Reading the interface of a minibinder for a Spo0A domain protein

The starting design is a 75-residue minibinder that lays its acidic first helix along an arginine-rich face of the target, with its second helix adding contacts alongside. The target is a sporulation initiation factor Spo0A C-terminal domain-containing protein from Evtepia sp., or possibly one domain of it.

Target sequence: MGDRAEQMLRQWGVPPNYVGYAYLLDAADLFRQGVAPSPQLFETIAQRHGKRGFQVRKGMANVAKYLRTTAMGQAWRREQGRLLSHWDVIFLLWGAVGKGQP

Starting binder: SNEEIIAEIEAVQKEIDAEQSALLDLQEALEEAIADIGPKKSKELIEAYYSAKRKQEALEEAYNSLDELKNALEQ

All structures and outcomes here are computed, with nothing measured in a laboratory. Each candidate is compared with the template, the best design so far. Substituted residues always belong to the binder, and the partners they touch to the target.

Ser21 rests against target Arg57, while Glu32 touches Arg82 and hydrogen-bonds to the Leu83 backbone. What does Ser21→Lys/Glu32→Asn do?

Prediction: The candidate binds much more weakly, and no reliable pose emerges. Repulsion between lysine and Arg57 is a plausible cause.

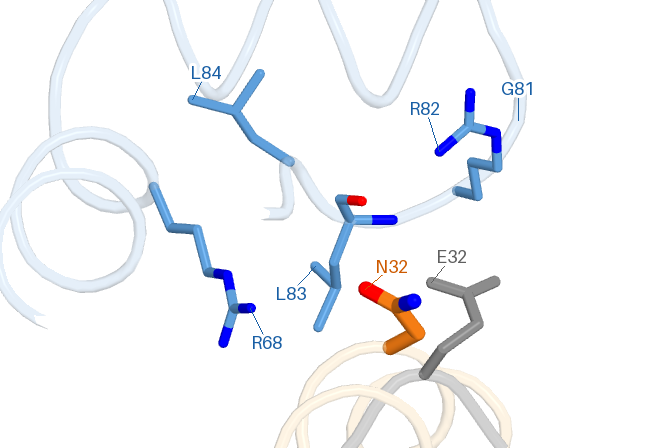
Glu32→Asn is overlaid on the template's pose, with the old side chain gray, the new one orange, and target residues including Arg82 and Leu83 blue. Each close-up shows one of several predicted models, with close polar atoms joined by dashes; the text counts only contacts that most of the models share.

Glu28 forms a salt bridge with target Arg68, touches Ser85 and hydrogen-bonds to His86, while Glu60 pairs with Arg52. How does Glu28→Leu/Glu60→Tyr fare?

Prediction: It binds worse. Leucine settles against Ala61, and tyrosine only grazes Arg52 and Gln55, probably a poor exchange for the charge pairing.

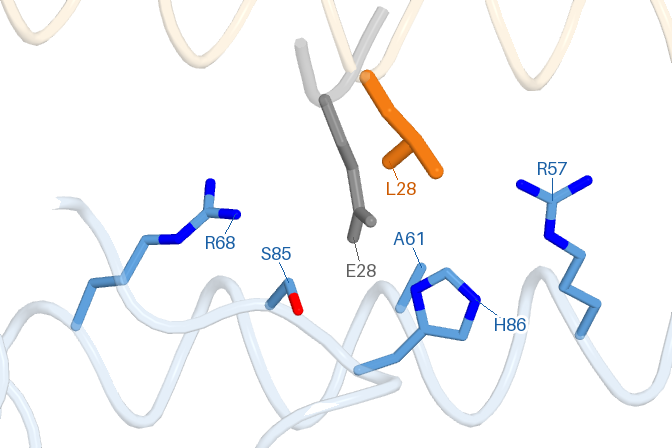
Glu28→Leu is shown with target Ala61, Arg68 and His86.

What about Gln20→Phe/Ser21→Phe, where the glutamine hydrogen-bonds to target Arg52 and lies against Phe54, and the serine touches Arg57?

Prediction: This design binds far more weakly and cannot be placed with confidence. The rings may crowd the site, and neither can supply glutamine's hydrogen bond.

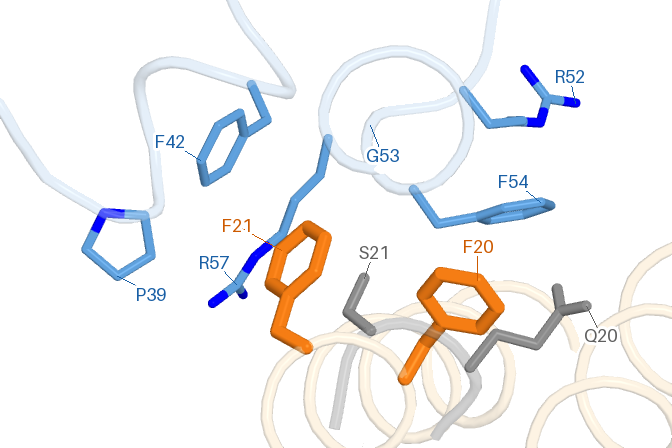
Gln20→Phe/Ser21→Phe appears with target Arg52, Phe54 and Arg57.

Glu31 pairs with target Arg68, and Gln56 leans on Phe54. What follows from Glu31→Val/Gln56→Asn?

Prediction: The result binds worse. Valine scarcely reaches Arg68 or Leu83, and asparagine only brushes Phe54. The missing salt bridge is a likely cost.

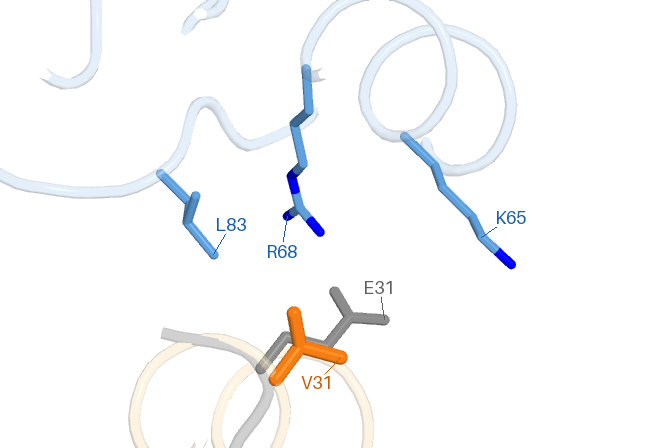
Glu31→Val is drawn with target Lys65, Arg68 and Leu83.

How does Ser21→Asp/Glu32→Gln compare, given serine's contact with target Arg57 and glutamate's with Arg82 and the Leu83 backbone?

Prediction: It binds more tightly and becomes the template. Asp21 forms a salt bridge with Arg57, while Gln32 keeps the backbone hydrogen bond and lies against Arg82 and Leu83. The new charge pair probably helps, though either substitution could contribute.

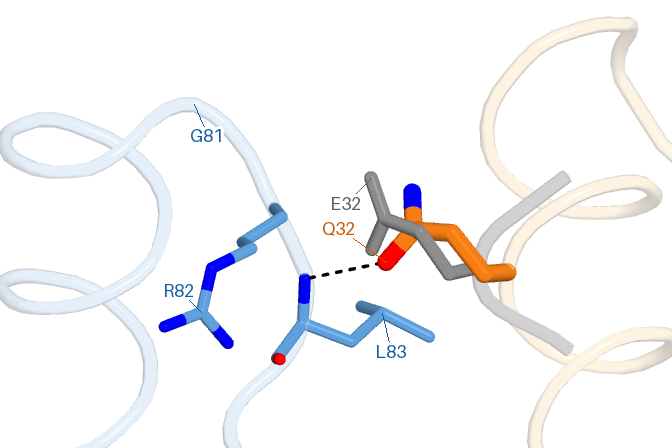
Glu32→Gln appears with target Gly81, Arg82 and Leu83.

With Asp21 now paired to target Arg57 and Gln56 still against Phe54, what does Asp21→Gln/Gln56→Tyr bring?

Prediction: The candidate binds much worse, with no dependable placement. Glutamine gives up the charge that complements Arg57, and tyrosine may be too bulky beside Phe54.

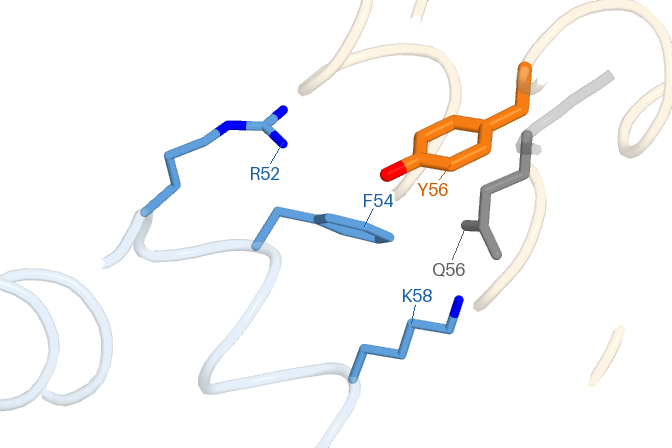
Gln56→Tyr is overlaid on the template's pose near target Arg52, Phe54 and Lys58.

Leu24 nestles against target Arg57 and Ala61, and Asp25 forms a salt bridge with Arg57. What happens with Leu24→Trp/Asp25→Trp?

Prediction: This pair binds far more weakly, leaving the pose uncertain. Adjacent tryptophans may hold the helix off the surface, besides removing an acid.

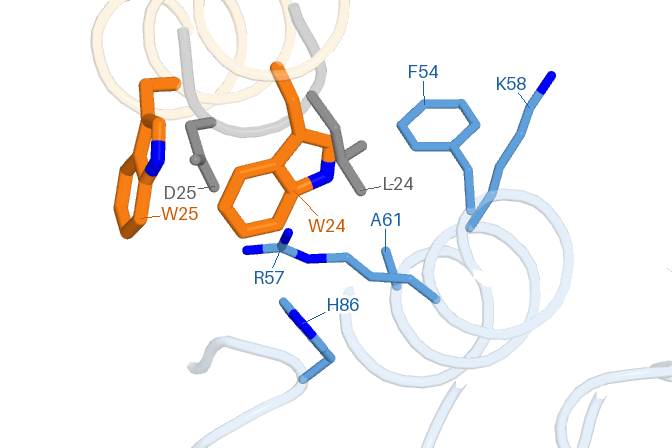
Leu24→Trp/Asp25→Trp is shown with target Phe54, Arg57 and Ala61.

Target Arg52 pairs with Glu60 and rests against Tyr63. How does it receive Glu60→Leu/Tyr63→Phe?

Prediction: The design binds more weakly. Phenylalanine preserves the ring contact, but leucine hardly meets Arg52, which suggests that the lost salt bridge matters.

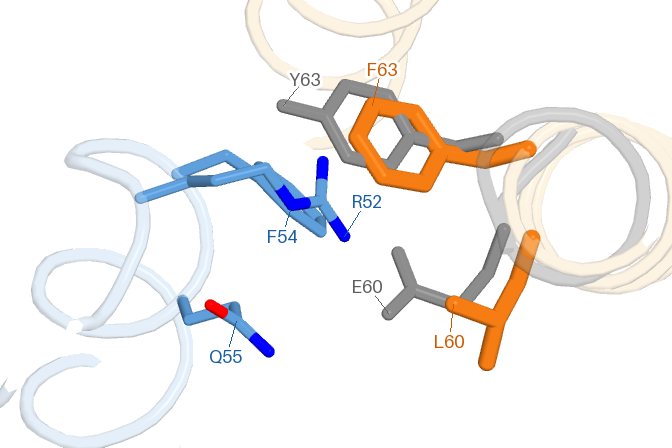
Glu60→Leu/Tyr63→Phe appears with target Arg52, Phe54 and Gln55.

What of Gln32→Val/Tyr63→Asp, replacing the amide bonded to the target's Leu83 backbone and the ring against Arg52?

Prediction: It binds far worse. Asp63 gains a salt bridge with Arg52, but Val32 only skims Arg82. The binder also loses the links from Gln20 to target Arg52, Glu31 to Lys65, and Ala35 to Arg77, which together seem to outweigh the gain.

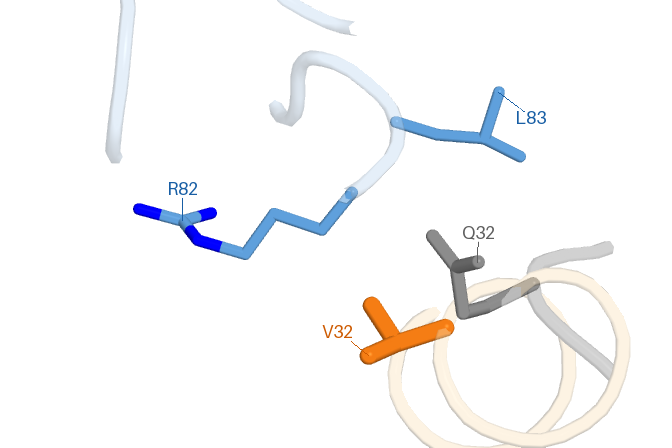
Gln32→Val is drawn with target Arg82 and Leu83.

Leu24 contacts target Arg57 and Ala61, while Ala35 touches Leu83 and hydrogen-bonds through its own backbone to Arg77. Where does Leu24→Asp/Ala35→Glu lead?

Prediction: The candidate binds much more weakly. Asp24 pairs with Lys58 and Glu35 with Arg77, so the new contacts do not explain the drop. Putting a charge in leucine's snug position may cost more than those pairings return.

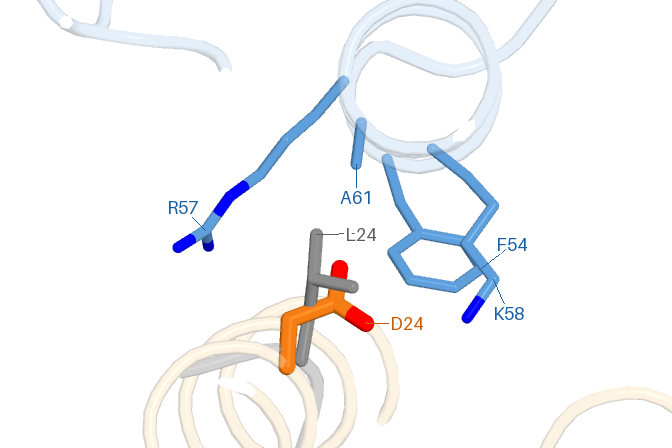
Leu24→Asp is shown with target Arg57, Lys58 and Ala61.

Asp17 forms a salt bridge with target Arg52, and Ala35 meets Arg77 and Leu83. What is the effect of Asp17→Arg/Ala35→Leu?

Prediction: This version binds much worse and finds no convincing pose. Arginine facing Arg52 probably turns attraction into repulsion.

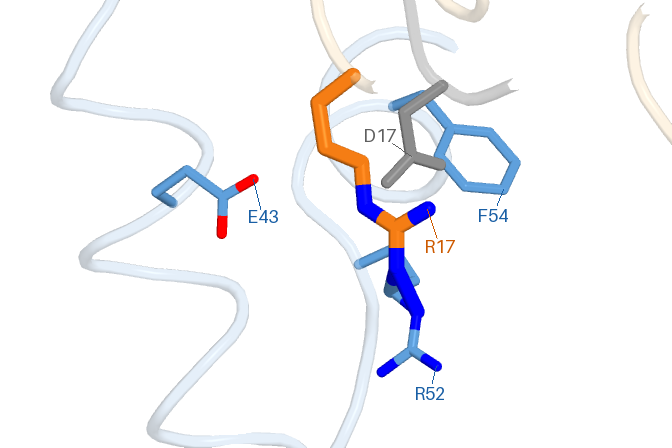
Asp17→Arg appears with target Glu43, Arg52 and Phe54.

And Asp17→Glu/Glu31→Gln, where the aspartate pairs with target Arg52 and the glutamate with Lys65 and Arg68?

Prediction: It binds far more weakly, with its placement unresolved. The longer acid at 17 may fit poorly, the charge at 31 may be needed, or both.

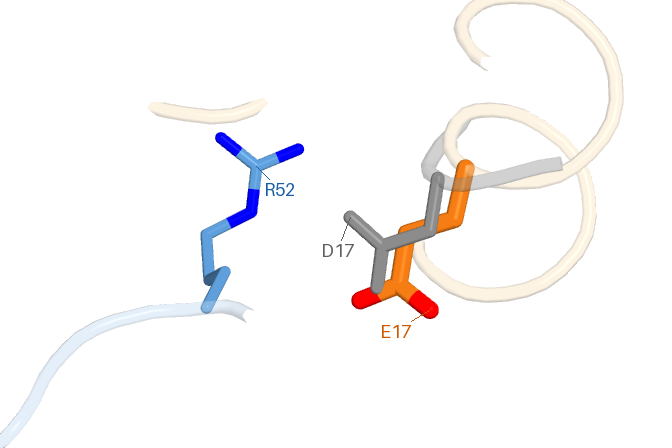
Asp17→Glu is overlaid on the template's pose beside target Arg52.

Asp21 pairs with target Arg57, and Tyr49 hydrogen-bonds to Lys65. How does Asp21→Lys/Tyr49→Lys turn out?

Prediction: The design binds far worse and has no trustworthy pose. Each lysine would face a positive target residue, making repulsion likely.

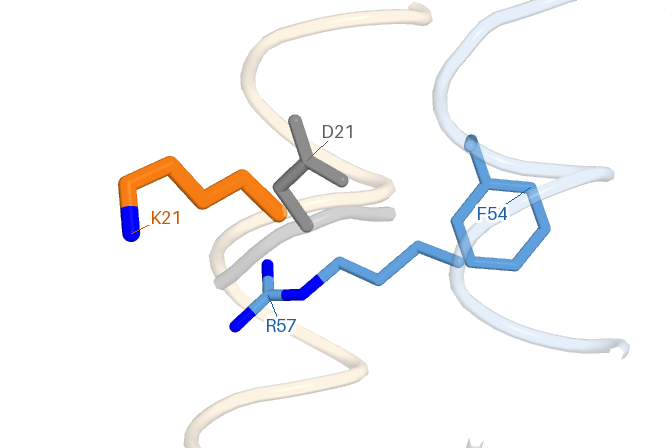
Asp21→Lys is overlaid on the template's pose near target Phe54 and Arg57.

Gln20 hydrogen-bonds to target Arg52 and touches Phe54, while Gln32 engages Arg82 and Leu83. What comes of Gln20→Met/Gln32→Asn?

Prediction: It binds about as well, and the template stays. Methionine retains the Phe54 contact without the hydrogen bond, and asparagine reproduces the contacts of Gln32. This tolerance points to lysine as the likelier problem in the first candidate.

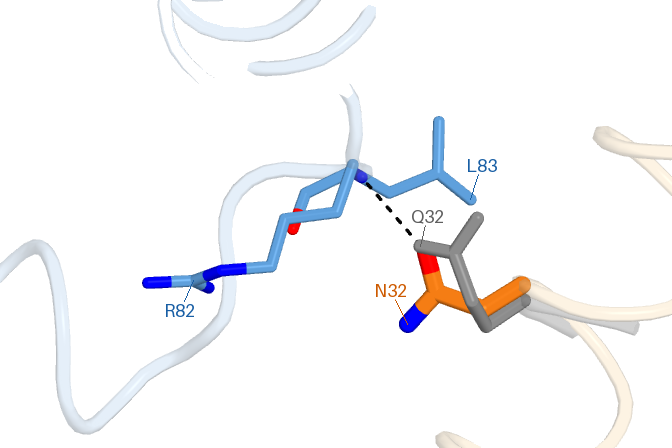
Gln32→Asn is drawn with target Arg82 and Leu83.

What does Glu31→Asp/Gln32→Met do, altering the acid paired with target Lys65 and Arg68 and the amide bonded to Leu83?

Prediction: The candidate binds more weakly. Asp31 keeps Arg68 but loses Lys65, perhaps for lack of reach, and Met32 touches Leu83 without a hydrogen bond. New contacts from binder Glu28 apparently do not compensate.

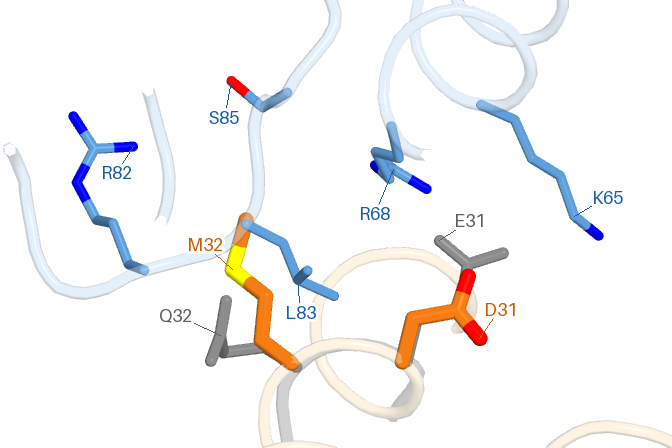
Glu31→Asp/Gln32→Met appears with target Lys65, Arg68 and Leu83.

Asp25 forms a salt bridge with target Arg57, and Gln56 lies against Phe54. How does Asp25→Asn/Gln56→Ser fare?

Prediction: This design binds better and is carried forward as the template. Asn25 hydrogen-bonds to Arg57, which gains a salt bridge with binder Glu28. Ser56 only grazes Phe54, and binder Leu24 leaves target Ala61. The rearrangement around Arg57 may explain the gain, although neither substitution is tested alone.

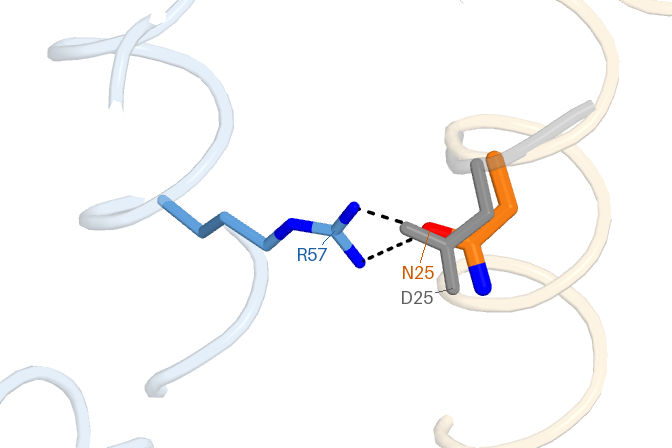
Asp25→Asn is shown with target Arg57.

Glu31 still pairs with target Lys65 and Arg68, and Tyr63 rests on Arg52. What about Glu31→Ser/Tyr63→Trp?

Prediction: It binds much more weakly, without a settled pose. Serine cannot form salt bridges, and tryptophan may crowd Arg52.

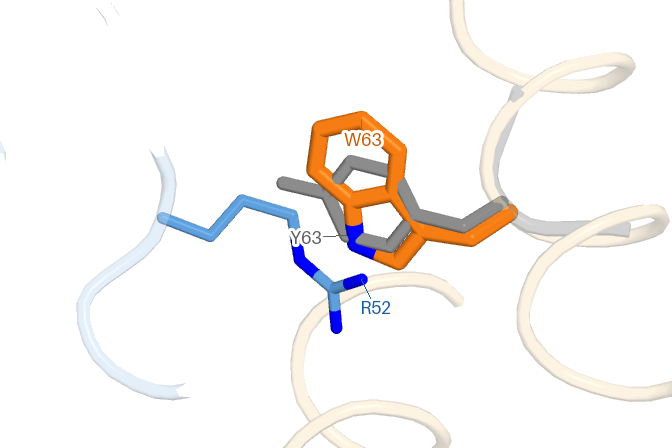
Tyr63→Trp is overlaid on the template's pose beside target Arg52.

Asp21 holds target Arg57 through a salt bridge and a backbone hydrogen bond, while Tyr63 touches Arg52. What follows from Asp21→Met/Tyr63→Arg?

Prediction: The candidate binds far worse. Methionine lies against Phe54 and Arg57 without those polar links, and Arg63 brings positive charge close to Arg52. Lost attraction and added repulsion probably combine.

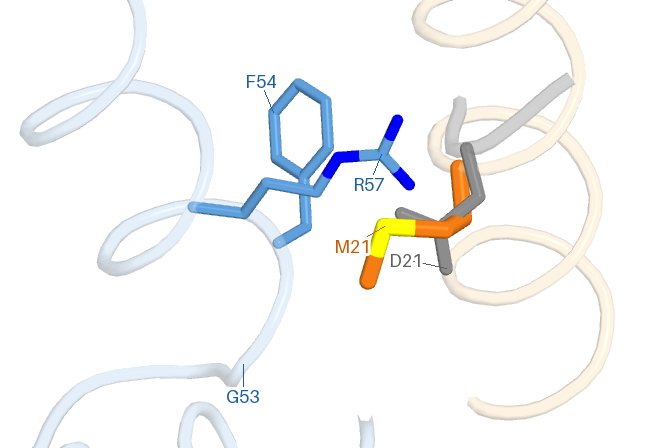
Asp21→Met appears with target Gly53, Phe54 and Arg57.

The best design overall carries Ser21→Asp/Asp25→Asn/Glu32→Gln/Gln56→Ser and is predicted to bind far more tightly than the start, with a confidently modelled interface.

Final binder: SNEEIIAEIEAVQKEIDAEQDALLNLQEALEQAIADIGPKKSKELIEAYYSAKRKSEALEEAYNSLDELKNALEQ

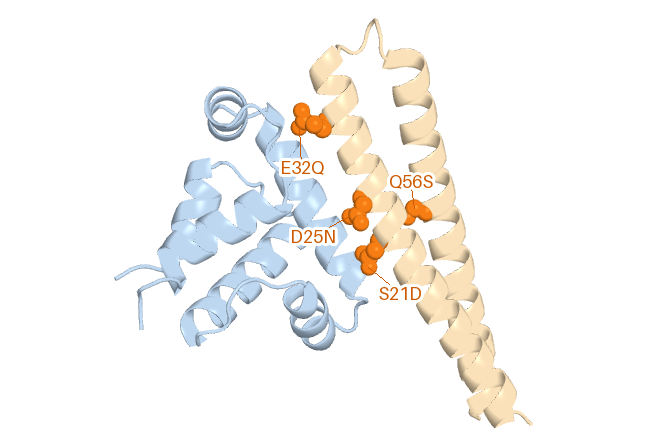
The final complex shows the target in pale blue and the binder in pale orange, with side chains changed from the start as orange spheres.

For this target, the predictions favor well-placed acids: binder Asp17 and Glu60 at target Arg52, Asp21 and Glu28 at target Arg57, and Glu31 reaching target Lys65 and Arg68. They also favor neutral amides, with Asn25 bonding to Arg57 and glutamine or asparagine at 32 bonding to the Leu83 backbone. Packing comes from Leu24, Ala35, Tyr63 and either glutamine or methionine at 20, while a small serine suffices at 56.

Because substitutions come in pairs, these preferences are inferences. The predictions disfavor positive side chains at binder positions 17, 21, 49 and 63, large rings at 20, 21, 24 and 25, and extra salt bridges bought at the expense of existing packing.